Side-chain replacements in a minibinder against lumazine synthase

The starting design was a helical minibinder of 79 residues, set against the loops and neighbouring helices of 6,7-dimethyl-8-ribityllumazine synthase from Mycobacterium tuberculosis. All structures and outcomes here are computed predictions, plausible but untested by experiment.

Target sequence: MKGGAGVPDLPSLDASGVRLAIVASSWHGKICDALLDGARKVAAGCGLDDPTVVRVLGAIEIPVVAQELARNHDAVVALGVVIRGQTPHFDYVCDAVTQGLTRVSLDSSTPIANGVLTTNTEEQALDRAGLPTSAEDKGAQATVAALATALTLRELRAHS

Starting binder: SKFIDTFREFLDAVAEEYGEKLAQDIENDFANNYELSTSPNPEPMAREILSVVAGGDEEKTDEILSIFVEIFSRAGLIN

The predicted pose of the binder on its target:
Amino acid sequence: MKGGAGVPDLPSLDASGVRLAIVASSWHGKICDALLDGARKVAAGCGLDDPTVVRVLGAIEIPVVAQELARNHDAVVALGVVIRGQTPHFDYVCDAVTQGLTRVSLDSSTPIANGVLTTNTEEQALDRAGLPTSAEDKGAQATVAALATALTLRELRAHS
Amino acid sequence: SKFIDTFREFLDAVAEEYGEKLAQDIENDFANNYELSTSPNPEPMAREILSVVAGGDEEKTDEILSIFVEIFSRAGLIN
């Protein structure tokens, strides 16, 4: 699976049998949809035809949904977009997402890959969303990280 | 979702009348004000956000708020 123009090739893994879930927020829909597309393409390239996909309204809702998904999946990818505005809420949302996803991952012993963009401008978010002109594809990168970590955990658990 | 689709309609109306920059500024702050979409009465919070984004211009705030109220009322999301 290749990313868009200007995005480096990501490693391909055989993740057959990994139960993958993706939770994606809905604000900034063009960018969130692009992140989800990148994640789905990586999953397909790694042998996963149909990951569970859940949509939530905003980035704040992601950690509790990721917590529920972690109960019956081997990896969860969190996708969303938070763009700095003129009210002080940007820092609160970014903090809640980062702390929440870290807590869910450690409490559930499940990789929760953080593919939530947190940027000062929309242009910066577009550049990381794996669109044809983007420099990066964070959705794809987070998905590779989630699957690779799940395979590492599978190996560790097989020897215990 | 119905909320997001309705909000897109609102932003399109704002962009048409006031320009894309203001619509984007509104989107950024509305998305970050996470209590708005679960409020049974979002109008006061919406007004507060719009006032900040409009730089305290009360007339512009009231005009944009009226667009918000009309579109969200038509969608059944407020009274």

The binder gathered Phe3, Ile4 and Phe7 from its first helix, and Phe30 and Ala31 from its second, around target Trp27. Binder Asp29, Asn32 and Asn33 hydrogen-bonded along the target stretch from Ile83 to His89, most of which is loop. Binder Tyr34 and Val52 added packing from the third and fourth helices.

The first mutant, N32I+N33Y, ranked lower than the start. Binder Asn32 had hydrogen-bonded to the backbone of target Ile83, and Asn33, in the loop after the second helix, to target Thr87 and His89. Both new side chains still lay against the target but made none of these bonds, suggesting that packing was a poor substitute for the amides.

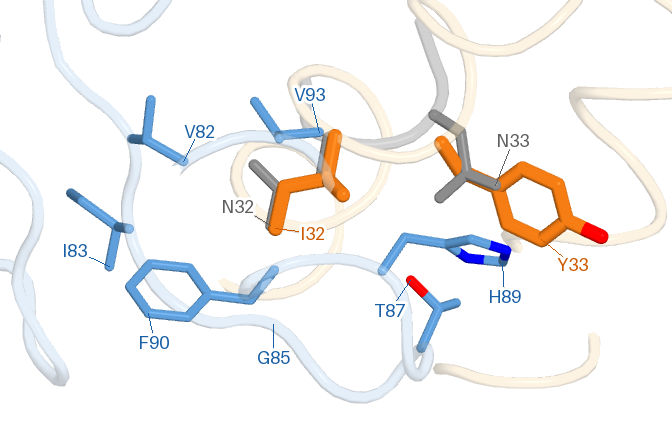
N32I+N33Y near target Ile83, Thr87, His89 and Phe90, with old side chains gray, new ones orange and target residues blue. Here and below, any dashes link polar atoms that lie close in one sampled model; the text follows the consensus of the predictions, so the two can differ.

With D25E+N33S, computed binding went down. The longer Glu25, on the binder's second helix, gained a hydrogen bond to target Gln86. Ser33, however, only grazed target His89 and lost the asparagine's hydrogen bonds, which probably outweighed that gain.

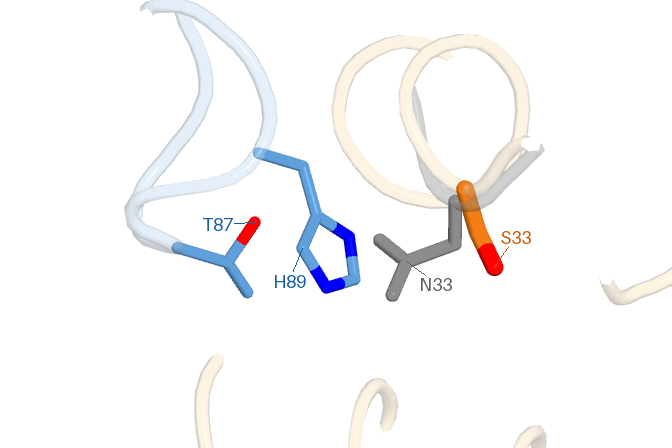
N33S beside target Thr87 and His89.

I4M+E63R ranked slightly higher and became the incumbent, the design on which subsequent mutants were built. Binder Met4 covered target Ser26, Trp27 and Leu57 just as isoleucine had, while position 63, in the fifth helix, made no lasting target contact before or after. Flexible methionine may have fitted more comfortably, but the contacts did not explain the gain.

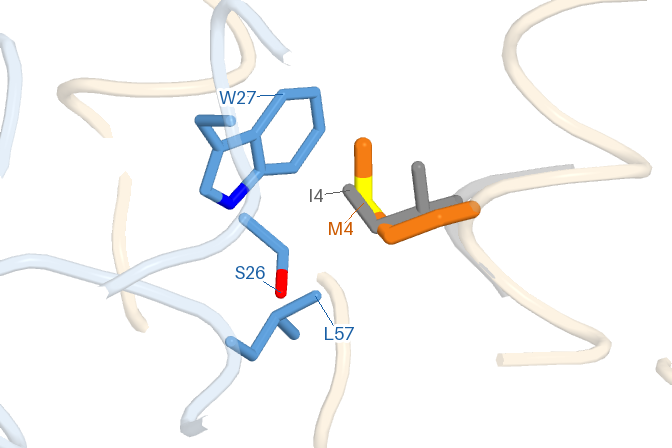
I4M with target Ser26, Trp27 and Leu57.

The modelled interface deteriorated sharply with F7M+D29H. Binder Met7 still touched target Trp27. His29 kept a hydrogen bond to the backbone of target Gln86, but lost those that aspartate had made to the backbone and side chain of Thr87. A compact carboxylate suits a loop offering backbone amides and a hydroxyl, so its removal seemed the likelier cause.

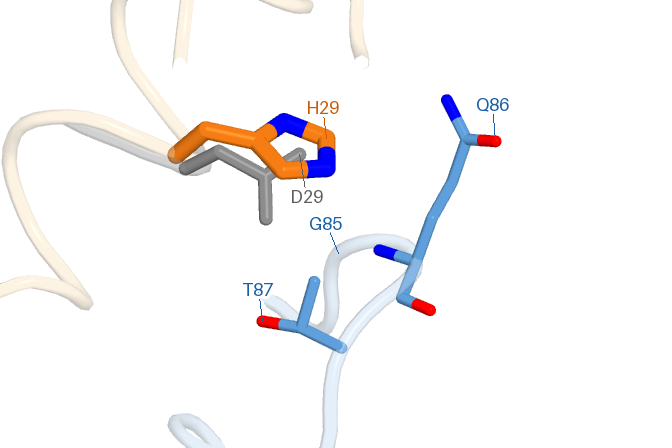
D29H against target Gly85, Gln86 and Thr87.

Q24E left computed binding essentially unchanged and was not kept. Either side chain, on the binder's second helix, rested against target Glu122. The replacement brought two negative charges close together, apparently at little net cost.

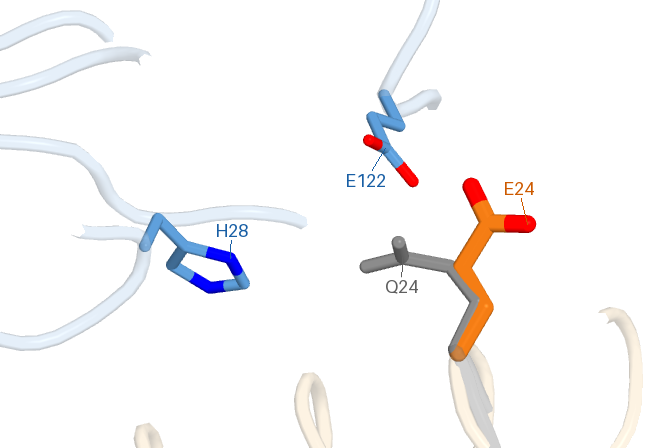
Q24E with target His28 and Glu122.

The M4I+N33S mutant ranked lower than the incumbent. Restoring binder Ile4 preserved the same target neighbours, whereas Ser33 again gave up the hydrogen bonds to target Thr87 and His89. Serine was probably too short to do the asparagine's job, although it was never tested alone.

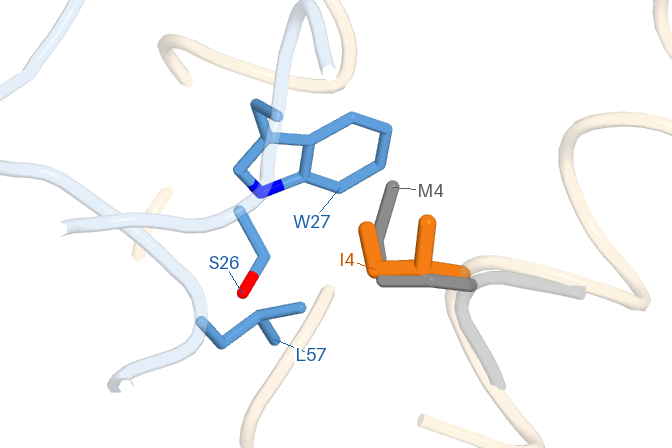
M4I beside target Ser26, Trp27 and Leu57.

Computed binding fell steeply with F30I+N32W. Binder Phe30 had leaned on target Trp27, and Asn32 had bonded to the target backbone at Ile83. The mutant could not be placed reliably, so there were no new contacts to read. A bulky indole in place of a small amide may have crowded the target loop.

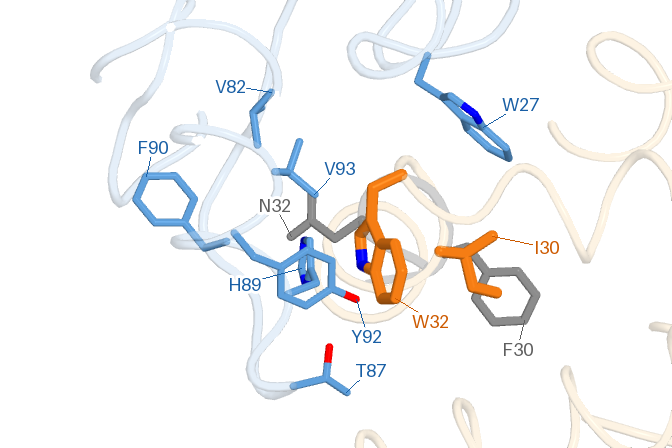
F30I+N32W among target residues including Trp27, His89 and Phe90.

Q24N+F30V also ranked lower. The shorter binder Asn24 scarcely reached target Glu122, and Met4 lost touch with target Ser26. Val30 still met target Trp27, but valine offers less surface than phenylalanine and is less at home in a helix. Either shortening could have been responsible.

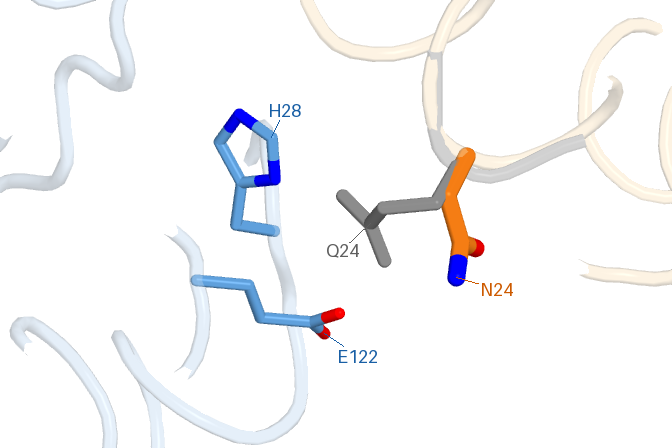
Q24N near target His28 and Glu122.

With M4V+E27Q, the modelled interface deteriorated. Binder Gln27 kept the glutamate's contact with target His28, adding a hydrogen bond to its backbone and packing against target Trp27. Binder Val4, though, reached only target Ser26, and losing its hold on Trp27 and Leu57 plausibly cost more than the glutamine returned.

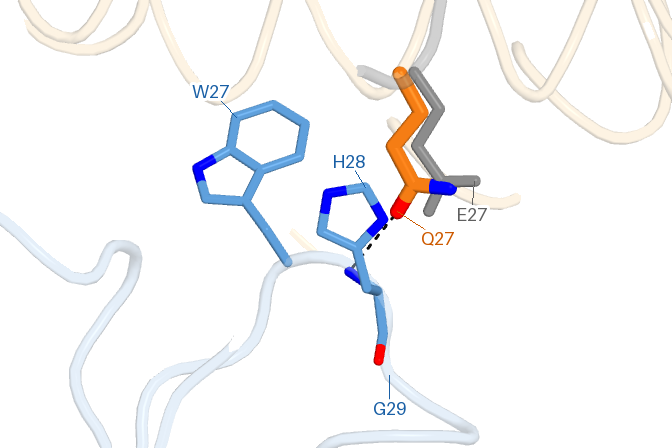
E27Q alongside target Trp27, His28 and Gly29.

D29E+N32W ranked far lower, and no dependable bound arrangement emerged. It removed two binder side chains that had hydrogen-bonded to the target loop's backbone. Glutamate preserves the charge but carries it farther out, and tryptophan adds considerable bulk; their effects could not be separated.

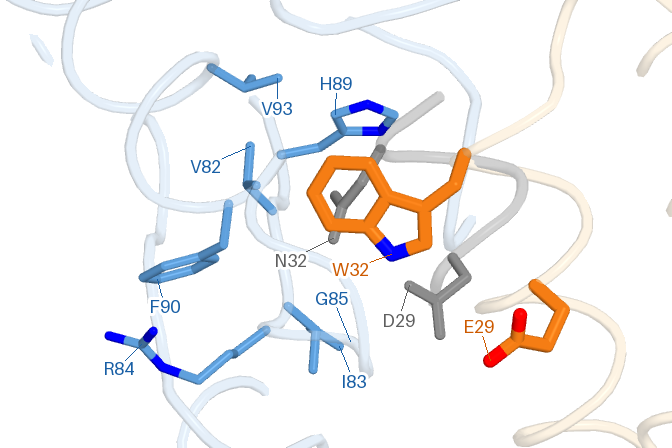
D29E+N32W with target Ile83, Arg84, Gly85, His89 and nearby residues.

Y34H+V52I ranked about level with the incumbent, which stayed in place. Binder Tyr34 had touched target Ile60 and Val93; His34 kept Ile60 and hydrogen-bonded to target Glu61. Ile52 retained the valine's contacts. Meanwhile binder Asn33 lost its bonds to target Thr87 and His89, perhaps cancelling any benefit.

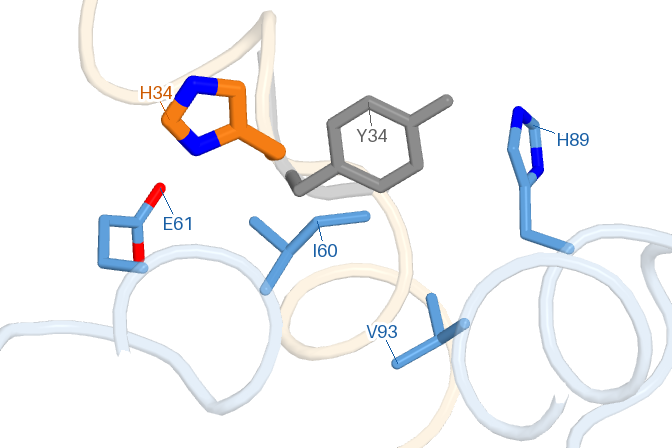
Y34H with target Ile60, Glu61, His89 and Val93.

On its own, V52I nudged computed binding up and was carried forward. Like valine, binder Ile52 lay against target Gln86 and Thr87, and its extra carbon may have filled the space a little better. This time the hydrogen bonds of binder Asn33 survived.

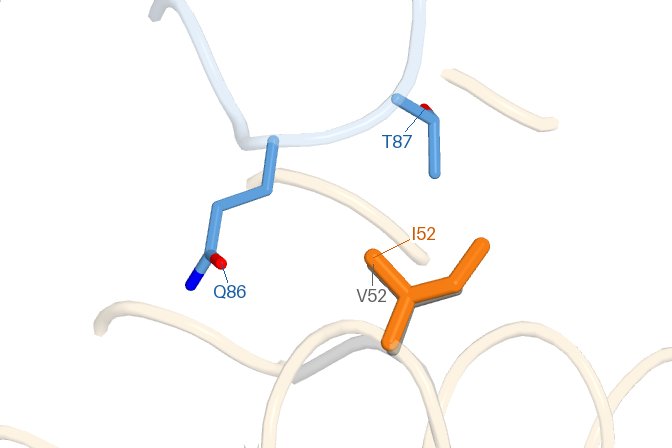
V52I against target Gln86 and Thr87.

The modelled interface improved with F7A+Y34H, which became the incumbent. Binder Ala7 still touched target Trp27, and binder Glu27 now did too. His34 packed against target Ile60 and Tyr92, where tyrosine had met Ile60 and Val93. This mutant differed from the earlier Y34H+V52I design only at position 7, so alanine appeared helpful, at least alongside His34, perhaps by easing crowding around the target tryptophan.

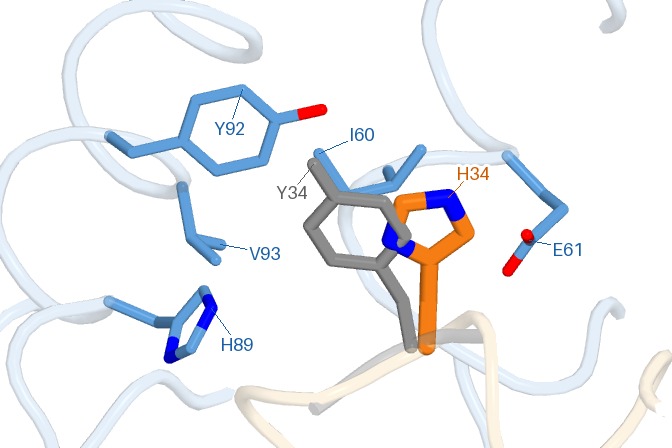
Y34H amid target Ile60, Glu61, His89, Tyr92 and Val93.

D25H+D29L sent computed binding sharply down, leaving the binder's placement uncertain. Binder Asp25 had only brushed target Gln86, whereas Asp29 had hydrogen-bonded to both Gln86 and Thr87. A leucine side chain cannot make such bonds, which made it the more likely culprit.

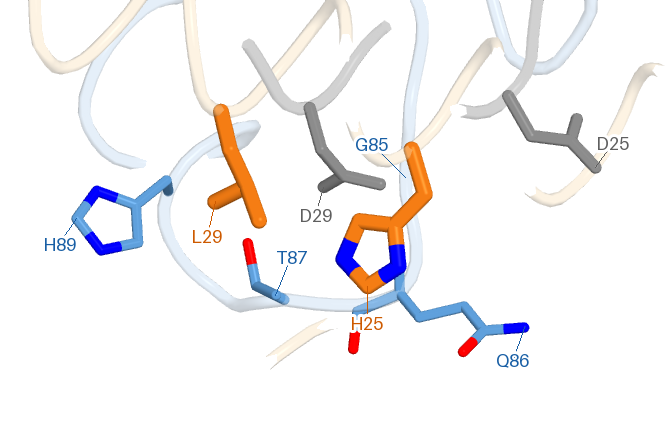
D25H+D29L near target Gly85, Gln86, Thr87 and His89.

The best design overall carried I4M+F7A+Y34H+V52I+E63R. It ranked far higher than the start, and its interface was predicted with confidence.

Final binder: SKFMDTAREFLDAVAEEYGEKLAQDIENDFANNHELSTSPNPEPMAREILSIVAGGDEEKTDRILSIFVEIFSRAGLIN

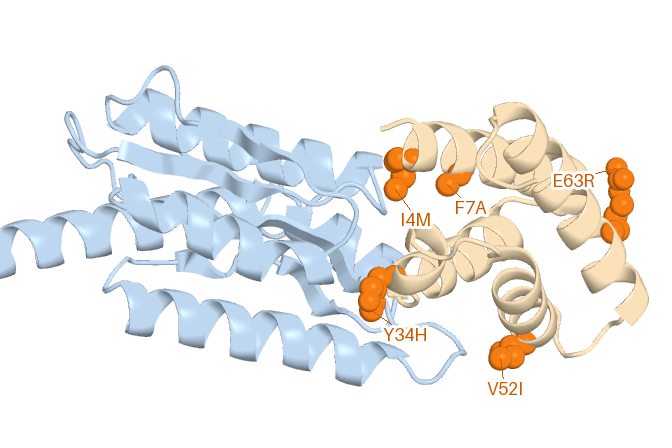
The whole final complex, with the target pale blue, the binder pale orange and side chains that differ from the start as orange spheres.

The predictions favor a binder that meets the target stretch from Ile83 to His89 with short, polar side chains: Asp29 for target Gln86 and Thr87, Asn32 for the backbone of target Ile83, and Asn33 for target Thr87 and His89. Every mutant that replaced one of these ranked lower, most severely when Asp29 was changed or Trp32 introduced, although each carried a second replacement.

Around target Trp27, they favor hydrophobic cover from binder Phe3, Met4, Phe30 and Ala31, with a small alanine at position 7, tested only with His34. That histidine lay against target Ile60 and Tyr92, and isoleucine was slightly preferred to valine at binder position 52. On this evidence, the changes to avoid are smaller, branched side chains at binder position 30, valine at 4, and altering the length or polarity of residues 29, 32 and 33, even in exchange for a hydrogen bond elsewhere.